A site made of exposed strands, short loops and a helix poses a mixed chemical problem: a binder has to cover nonpolar side chains while satisfying the backbone groups and charges between them. Here that site belonged to the bacterial thiamine biosynthesis protein ThiS, and the binder was a nanobody. All structures and effects on binding were computed, not measured.

Target sequence: MEAMFVIANGEKVAAQLPATLEEFLVAHGLLPRSVVVEHNGEAVAPSEFAARRVVAGDRLEIVKIVAGG

Starting nanobody: QVQLQESGGGLVQPGGSLRLSCAASGFTFSDYSMSWVRQAPGEGREWVSYIHANVGVTYYADSVKGRFTIARDNVKNTLYLLMDSLKSDDTAVYYCARLELGSLKGFREEGYDVWGQGTQVTVSS

The predicted pose of the binder on its target:
């Protein structure tokens, strides 16, 4: 199976696509409840992760939410 | 103890084949994406192939596409690199490496938290 790619945090990332944003995050070991995501320049609410589609060539900016001290 | 141990390297003639193995221990192998990375004498590291923790997603450097195949056996906790049609340019030490969980840096050294000691592949007549 040939890899398809997105650009996430400036990195080329191999993924099985198309996928929901939630599927992408889980497949890469990221907790959906613990991140903030922009998809192609648009902020995506966590409630929309399960329905938001990601395709090859998309750009993602993903920031982990760090628990404050 | 977390370990990766490569084997299967050797001396081979141009056009020959080799299968490299990487035995993983001390961690849940199936949770981790893995890569093969090679380093020729006096050169930097070159990413050869990557296999995602999820089934069926692989990547190959252009220099090895069609000649090399990455595979994993999650029952035996072993990563493989099947190398066909070997050329002198494939001469290098081959390392297997484990991608840090949650990392998106699958093609950068800093994304990998465990490395094997390497196995030498020499392609020479």
């Amino acid at each position: 199976m040939e890899a398809m790619f997105v650009i996430a945090n400036g990195e080329k990332v191999a993924a099985q696509l198309p996928a929901t944003l939630e599927e992408f995050l889980v497949a890469h070991g990221l907790l959906p409840r613990s991140v903030v995501v922009e998809h192609n320049g648009e902020a995506v609410a966590p409630s929309e992760f399960a329905a938001r589609r990601v395709v090859a060539g998309d750009r993602l900016e993903i920031v982990k939410i760090v628990a404050g001290g | 103890q977390v370990q990766l141990q490569e084997s299967g390297g050797g001396l081979v003639q141009p056009g020959g084949s080799l299968r490299l193995s990487c035995a993983a221990s001390g961690f849940t192998f199936s949770d981790y994406s893995m890569s093969w990375v090679r380093q020729a004498p006096g050169e930097g590291r070159e990413w050869v192939s990557y296999i995602h923790a999820n089934v069926g997603v692989t990547y190959y450097a252009d220099s090895v596409k069609g000649r090399f195949t990455i595979a994993r056996d999650n029952v035996k906790n072993t990563l493989y690199l099947l190398m066909d049609s070997l050329k002198s340019d494939d001469t290098a030490v081959y390392y297997c490496a484990r991608l840090e969980l949650g990392s998106l840096k699958g093609f950068r050294e800093e994304g990998y938290d465990v490395w094997g000691q390497g196995t030498q592949v020499t392609v020479s007549s």

Residues were numbered sequentially along each chain, not by an antibody scheme. In the binder's CDR2, His52 met target Ala27 and His28, Val57 lay against Ala15 and Gln16, and Tyr59 rested on Phe5. In CDR3, Leu104 covered target Ala8, Val13 and His28, Phe107 also met Phe5, and Lys105 and Arg108 contacted Glu11. Each design was built on the current lead, initially this nanobody, and compared with it.

In the first design, R108H rendered the binder less sticky toward the target, according to the prediction. Binder Arg108 had formed a salt bridge with target Glu11, whereas the histidine variant could not be placed reliably. Histidine is shorter and mostly uncharged at neutral pH, so it probably could not replace that ion pair.

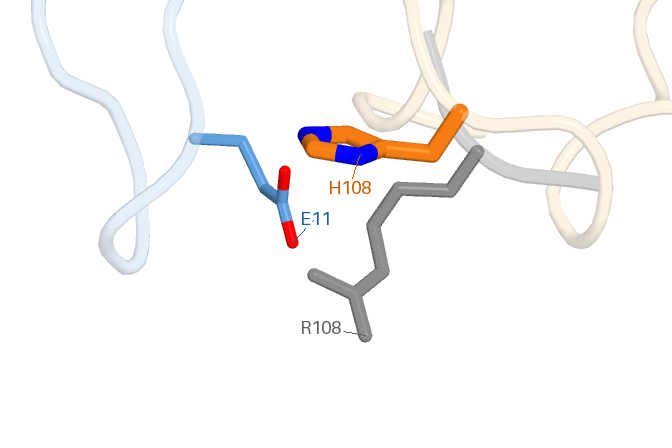
R108H laid onto the earlier pose near target Glu11, with the old side chain gray, the new one orange and the target blue. These views use one predicted model apiece and draw its polar contacts as dashes; the text follows the consensus of the predictions, so the two can differ.

Under G102D, in CDR3, predicted binding was worse. Binder Gly102 had only grazed target His28, Gly29, Leu30 and Lys64, and with aspartate the binding arrangement became uncertain. The nearby lysine might have offered a complementary charge, but limited room or a need for glycine's flexible backbone may have mattered more.

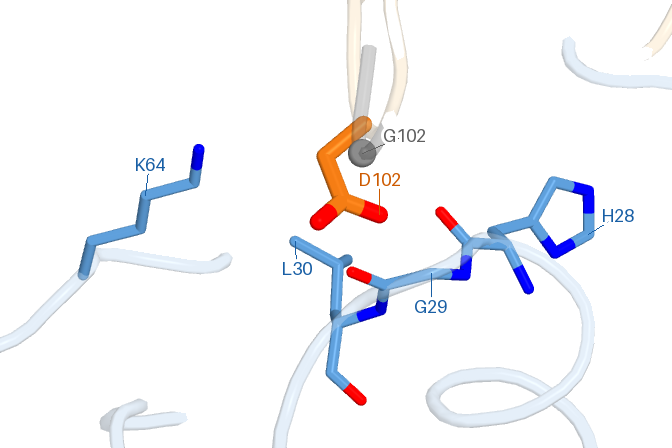
G102D laid onto the earlier pose, beside target His28, Gly29, Leu30 and Lys64.

Once G56S was made in CDR2, the current lead was outperformed in modelled binding. Binder Gly56 had made no lasting contact, and serine merely brushed target Met1 and Gln16. Next door, however, binder Val57 gained contact with target Ala3, and binder Thr58 formed backbone-to-backbone hydrogen bonds with Met1 and Ala3. Serine, being less flexible than glycine, may have steadied this stretch against the target's N-terminus. The design became the current lead.

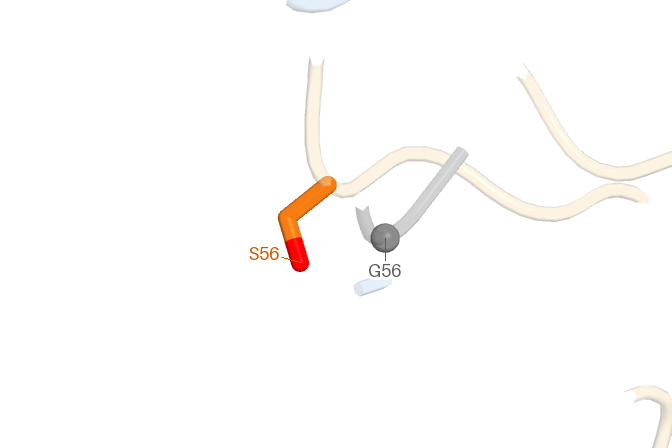
G56S, with no target residue close enough to be drawn.

G102L appeared to impair predicted binding severely. The light contacts of binder Gly102 with target His28, Gly29 and Leu30 gave way to a complex with no dependable geometry. Since both an acidic and a nonpolar replacement had fared poorly, size or backbone shape seemed a likelier cause than charge.

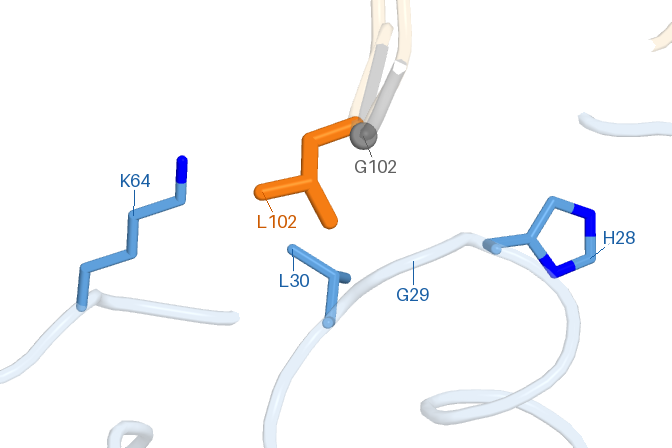
G102L overlaid on the earlier pose, with target His28, Gly29, Leu30 and Lys64.

I'd call H52E a heavy loser for predicted binding. Binder His52 had leaned on target Ala27 and hydrogen-bonded to His28, but the glutamate variant found no convincing fit. A carboxylate is costly to strip of water, and this spot may have offered too little in return.

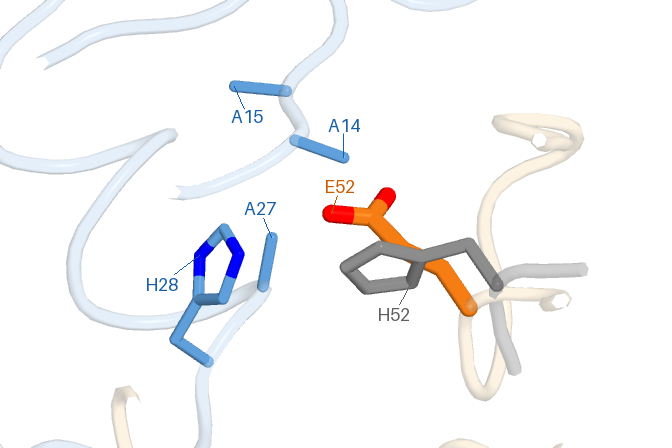
H52E among target Ala14, Ala15, Ala27 and His28.

It seemed that V55Y with V57A left computed affinity far lower. In CDR2, Val55 had touched target Gln16, while Val57 had spanned Ala3, Ala15 and Gln16. The double mutant had no trustworthy placement. Tyrosine could have crowded the loop and alanine could have left a gap, but the two effects could not be separated.

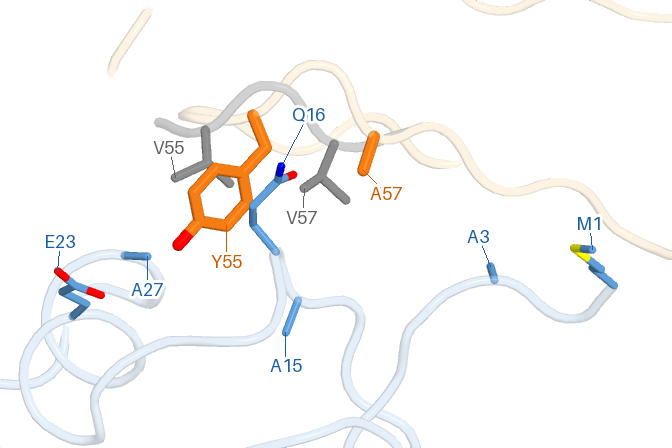
V55Y and V57A with target Met1, Ala3, Ala15, Gln16, Glu23 and Ala27.

In another design, H52E and V57I made the binder much less sticky in the prediction. Binder His52 had engaged target Ala27 and His28, and Val57 the patch around Ala15, but neither replacement could be located with confidence. H52E alone had already caused a large loss, so this said little about isoleucine except that it provided no rescue.

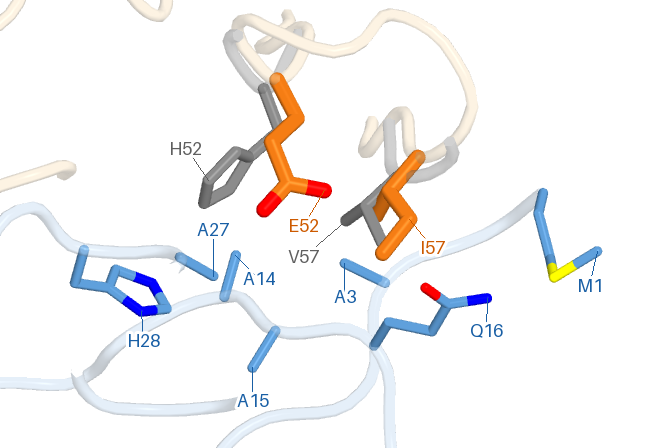
H52E and V57I on the earlier pose, near target Ala3, Ala15, Gln16, Ala27 and His28.

With T58W, in CDR2, modelled binding was worse. Tryptophan kept the backbone-to-backbone bonds to target Met1 and Ala3 and lay against Met1, but lacked a further hydrogen bond that binder Thr58 had made to the Met1 backbone. A large ring against a probably mobile chain end apparently made a poor substitute for the small polar side chain.

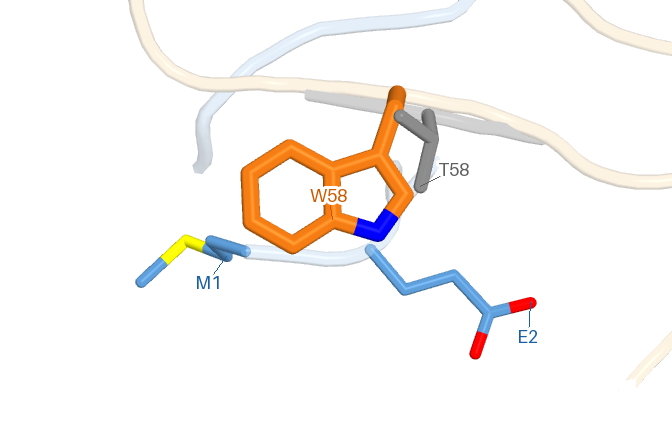
T58W beside target Met1 and Glu2.

When V55T was tried, the current lead remained by far the better predicted binder. Binder Val55 had rested against target Gln16, and the threonine variant had no well-defined position on the target. The mutation swapped a methyl for a hydroxyl with little change in shape, and the old contact did not explain so large a loss.

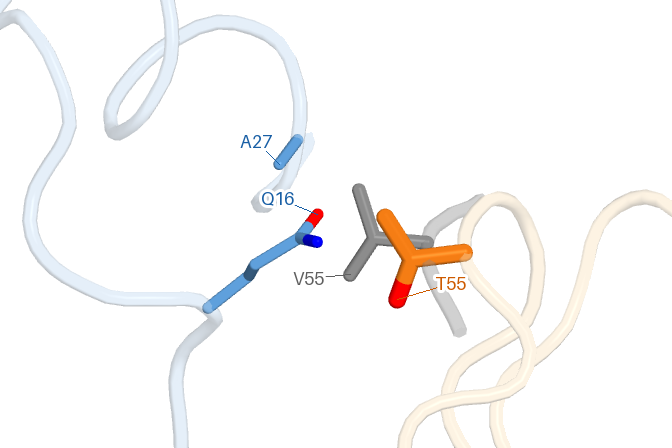
V55T laid onto the earlier pose, with target Gln16 and Ala27.

T58H appeared to weaken computed binding. Histidine preserved the backbone pairing of binder Thr58 with target Met1 and Ala3, and even the additional bond to Met1, so the contacts did not account for the result. Threonine's branched side chain favors an extended backbone, which might explain why it surpassed both histidine and tryptophan.

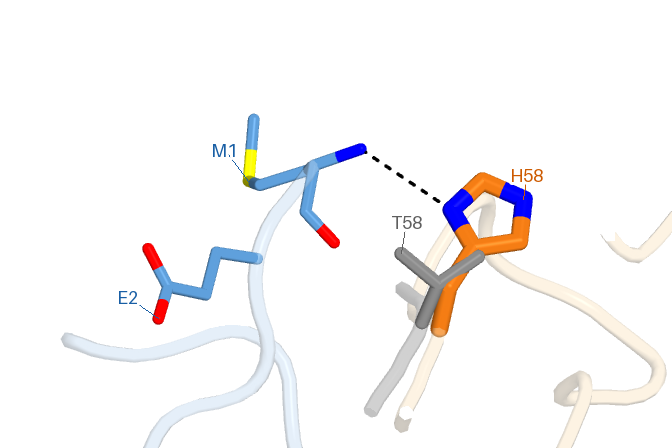
T58H beside target Met1 and Glu2.

I'd call V55G together with G106Q a big winner for predicted binding. Binder position 55 gave up its contact with target Gln16, and binder His52 no longer touched Ala27. In CDR3, where Gly106 had lacked a steady partner, glutamine lay across target Val13 and Ala14 and hydrogen-bonded to the Ala14 backbone. A neutral amide on a flexible stem suits an exposed strand, although neither mutation was tested alone and the credit belonged to the pair. Both joined G56S in the current lead.

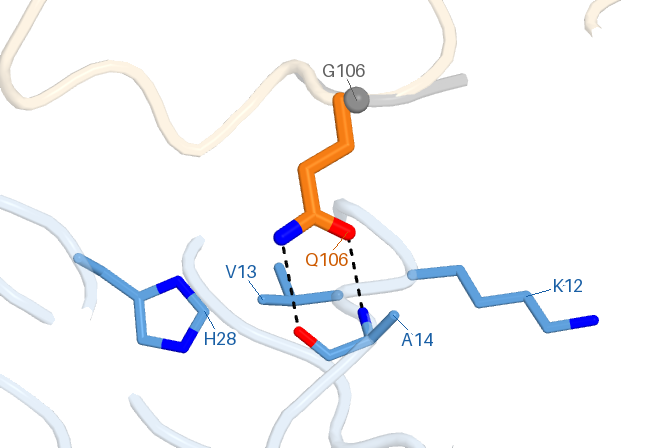
G106Q with target Lys12, Val13, Ala14 and His28.

H52T seemed to leave expected affinity about where it was. By now binder His52 was hydrogen-bonded to the backbone of target Ala14 and rested on His28. Threonine made no persistent contact, and binder Thr58 lost its additional bond to target Met1. Histidine thus looked dispensable in this background, suggesting that glutamate's charge may have been the earlier trouble. The current lead kept His52.

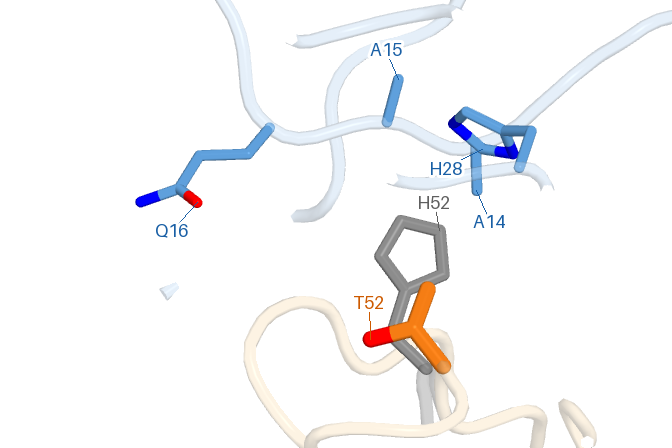
H52T near target Ala14, Ala15, Gln16 and His28.

In the next design, Q106D left the modelled binder far less sticky. Binder Gln106 had covered target Val13 and Ala14 and bonded to the latter's backbone, whereas the aspartate variant yielded no reliable complex. Aspartate is shorter, charged and unable to donate a side-chain hydrogen bond, any of which could have hurt. This supported a real role for the glutamine.

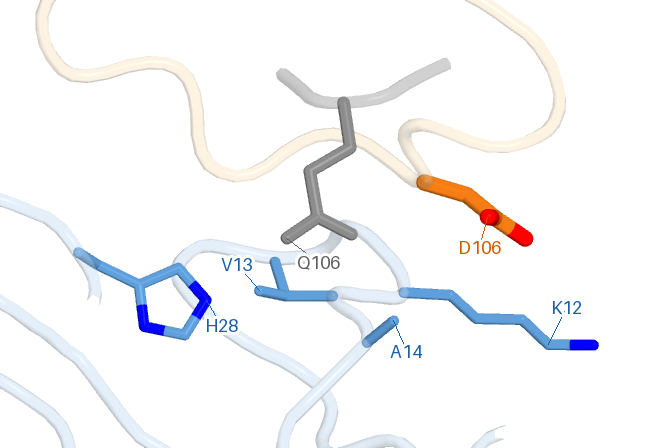
Q106D with target Lys12, Val13, Ala14 and His28.

Under Y59V, in CDR2, predicted binding was better. Valine met target Phe5 just as tyrosine had, but contacts changed elsewhere. Binder Leu104 picked up target Ala8 and Asn9, and binder Gln106 gained a hydrogen bond to His28. Meanwhile binder Tyr50 and His52 stopped resting on target Ala14 and His28, respectively, and binder Thr58 lost its additional bond to Met1. The smaller side chain may have let CDR3 settle closer at some cost to CDR2. Y59V was carried into the current lead.

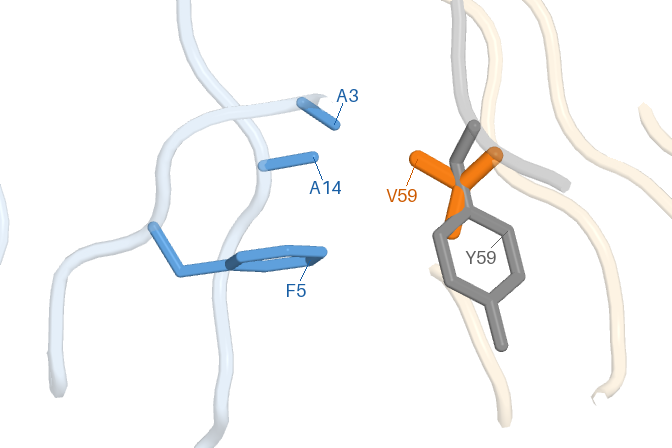
Y59V near target Ala3, Phe5 and Ala14.

After V59F and G102S were introduced together, the current lead was still much the better binder in the calculation. The nanobody shifted on the target: its Phe59 met target Val36, where Val59 had met Phe5. Binder Gly102 had by this stage formed a backbone-to-backbone hydrogen bond with target His28, but serine held no stable contact. Binder Val57 also lost target Ala14, and Leu104 lost Ala8. Either mutation could have been responsible, since smaller residues had fared better at both positions.

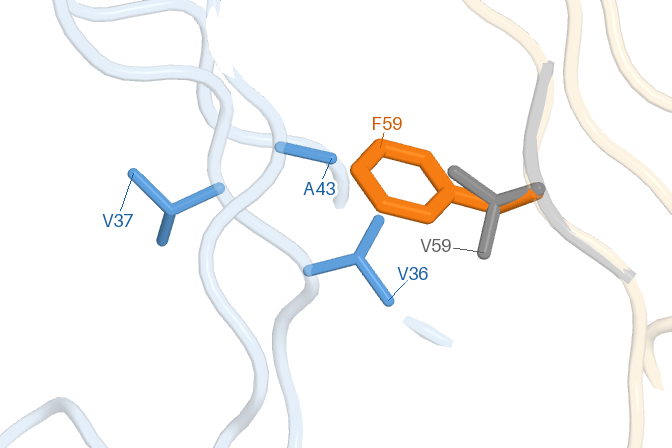
V59F with the old binder laid onto the new pose, near target Val36, Val37 and Ala43.

L104D appeared to damage predicted binding greatly. Binder Leu104 had nestled among target Ala8, Asn9, Val13 and His28, and no credible arrangement emerged with aspartate. The likely reason was that the mutation removed nonpolar surface and put a charge where water would be largely excluded.

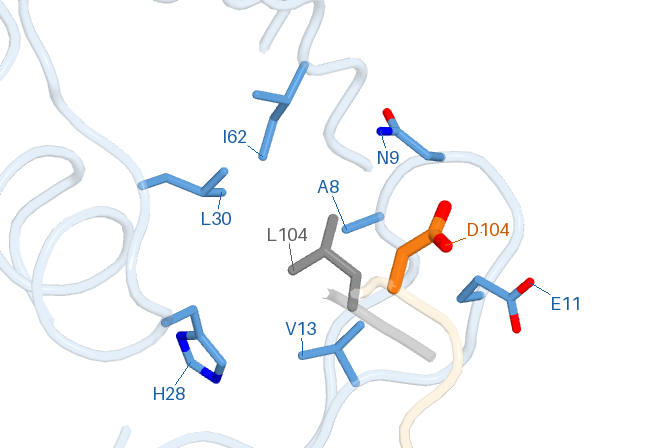
L104D on the earlier pose, among target Ala8, Asn9, Glu11, Val13, His28, Leu30 and Ile62.

The best design overall carried V55G, G56S, Y59V and G106Q. It was predicted to bind far better than the starting nanobody, with a confidently modelled interface.

Its sequence: QVQLQESGGGLVQPGGSLRLSCAASGFTFSDYSMSWVRQAPGEGREWVSYIHANGSVTVYADSVKGRFTIARDNVKNTLYLLMDSLKSDDTAVYYCARLELGSLKQFREEGYDVWGQGTQVTVSS

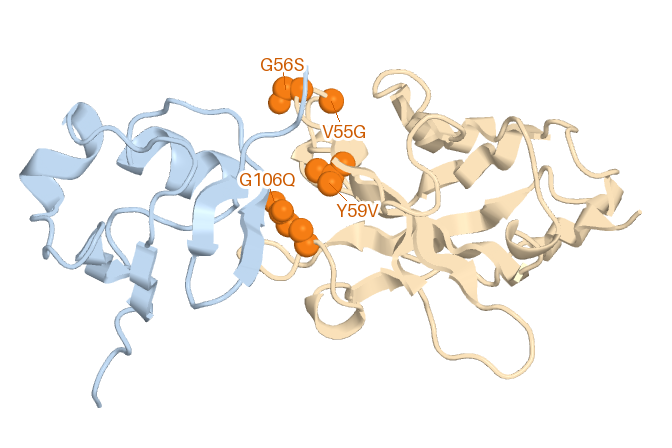
The whole final complex, with the target pale blue, the binder pale orange and side chains that differ from the start as orange spheres.

Taken together, the predictions favored a CDR3 with nonpolar Leu104 against target Ala8 and Val13, the neutral amide of Gln106 bonded to target His28 and the Ala14 backbone, and long, positive Arg108 paired with target Glu11. They also favored glycine at binder position 102, whose backbone bonded to that of His28. Binder Lys105 and Phe107 contacted target Glu11 and Phe5, respectively, but were never varied.

In CDR2, the predictions favored compact side chains: Ser56 hydrogen-bonded to target Gln16, Val57 over target Ala14 through Gln16, threonine at 58, and Val59 against target Phe5. Binder Gly55 was supported only in company with Gln106, and position 52 accepted histidine or threonine. The choices to avoid, by these predictions, were acidic residues at binder positions 52, 102, 104 and 106, leucine at 102, histidine at 108, threonine at 55, and bulky rings at 58 or 59.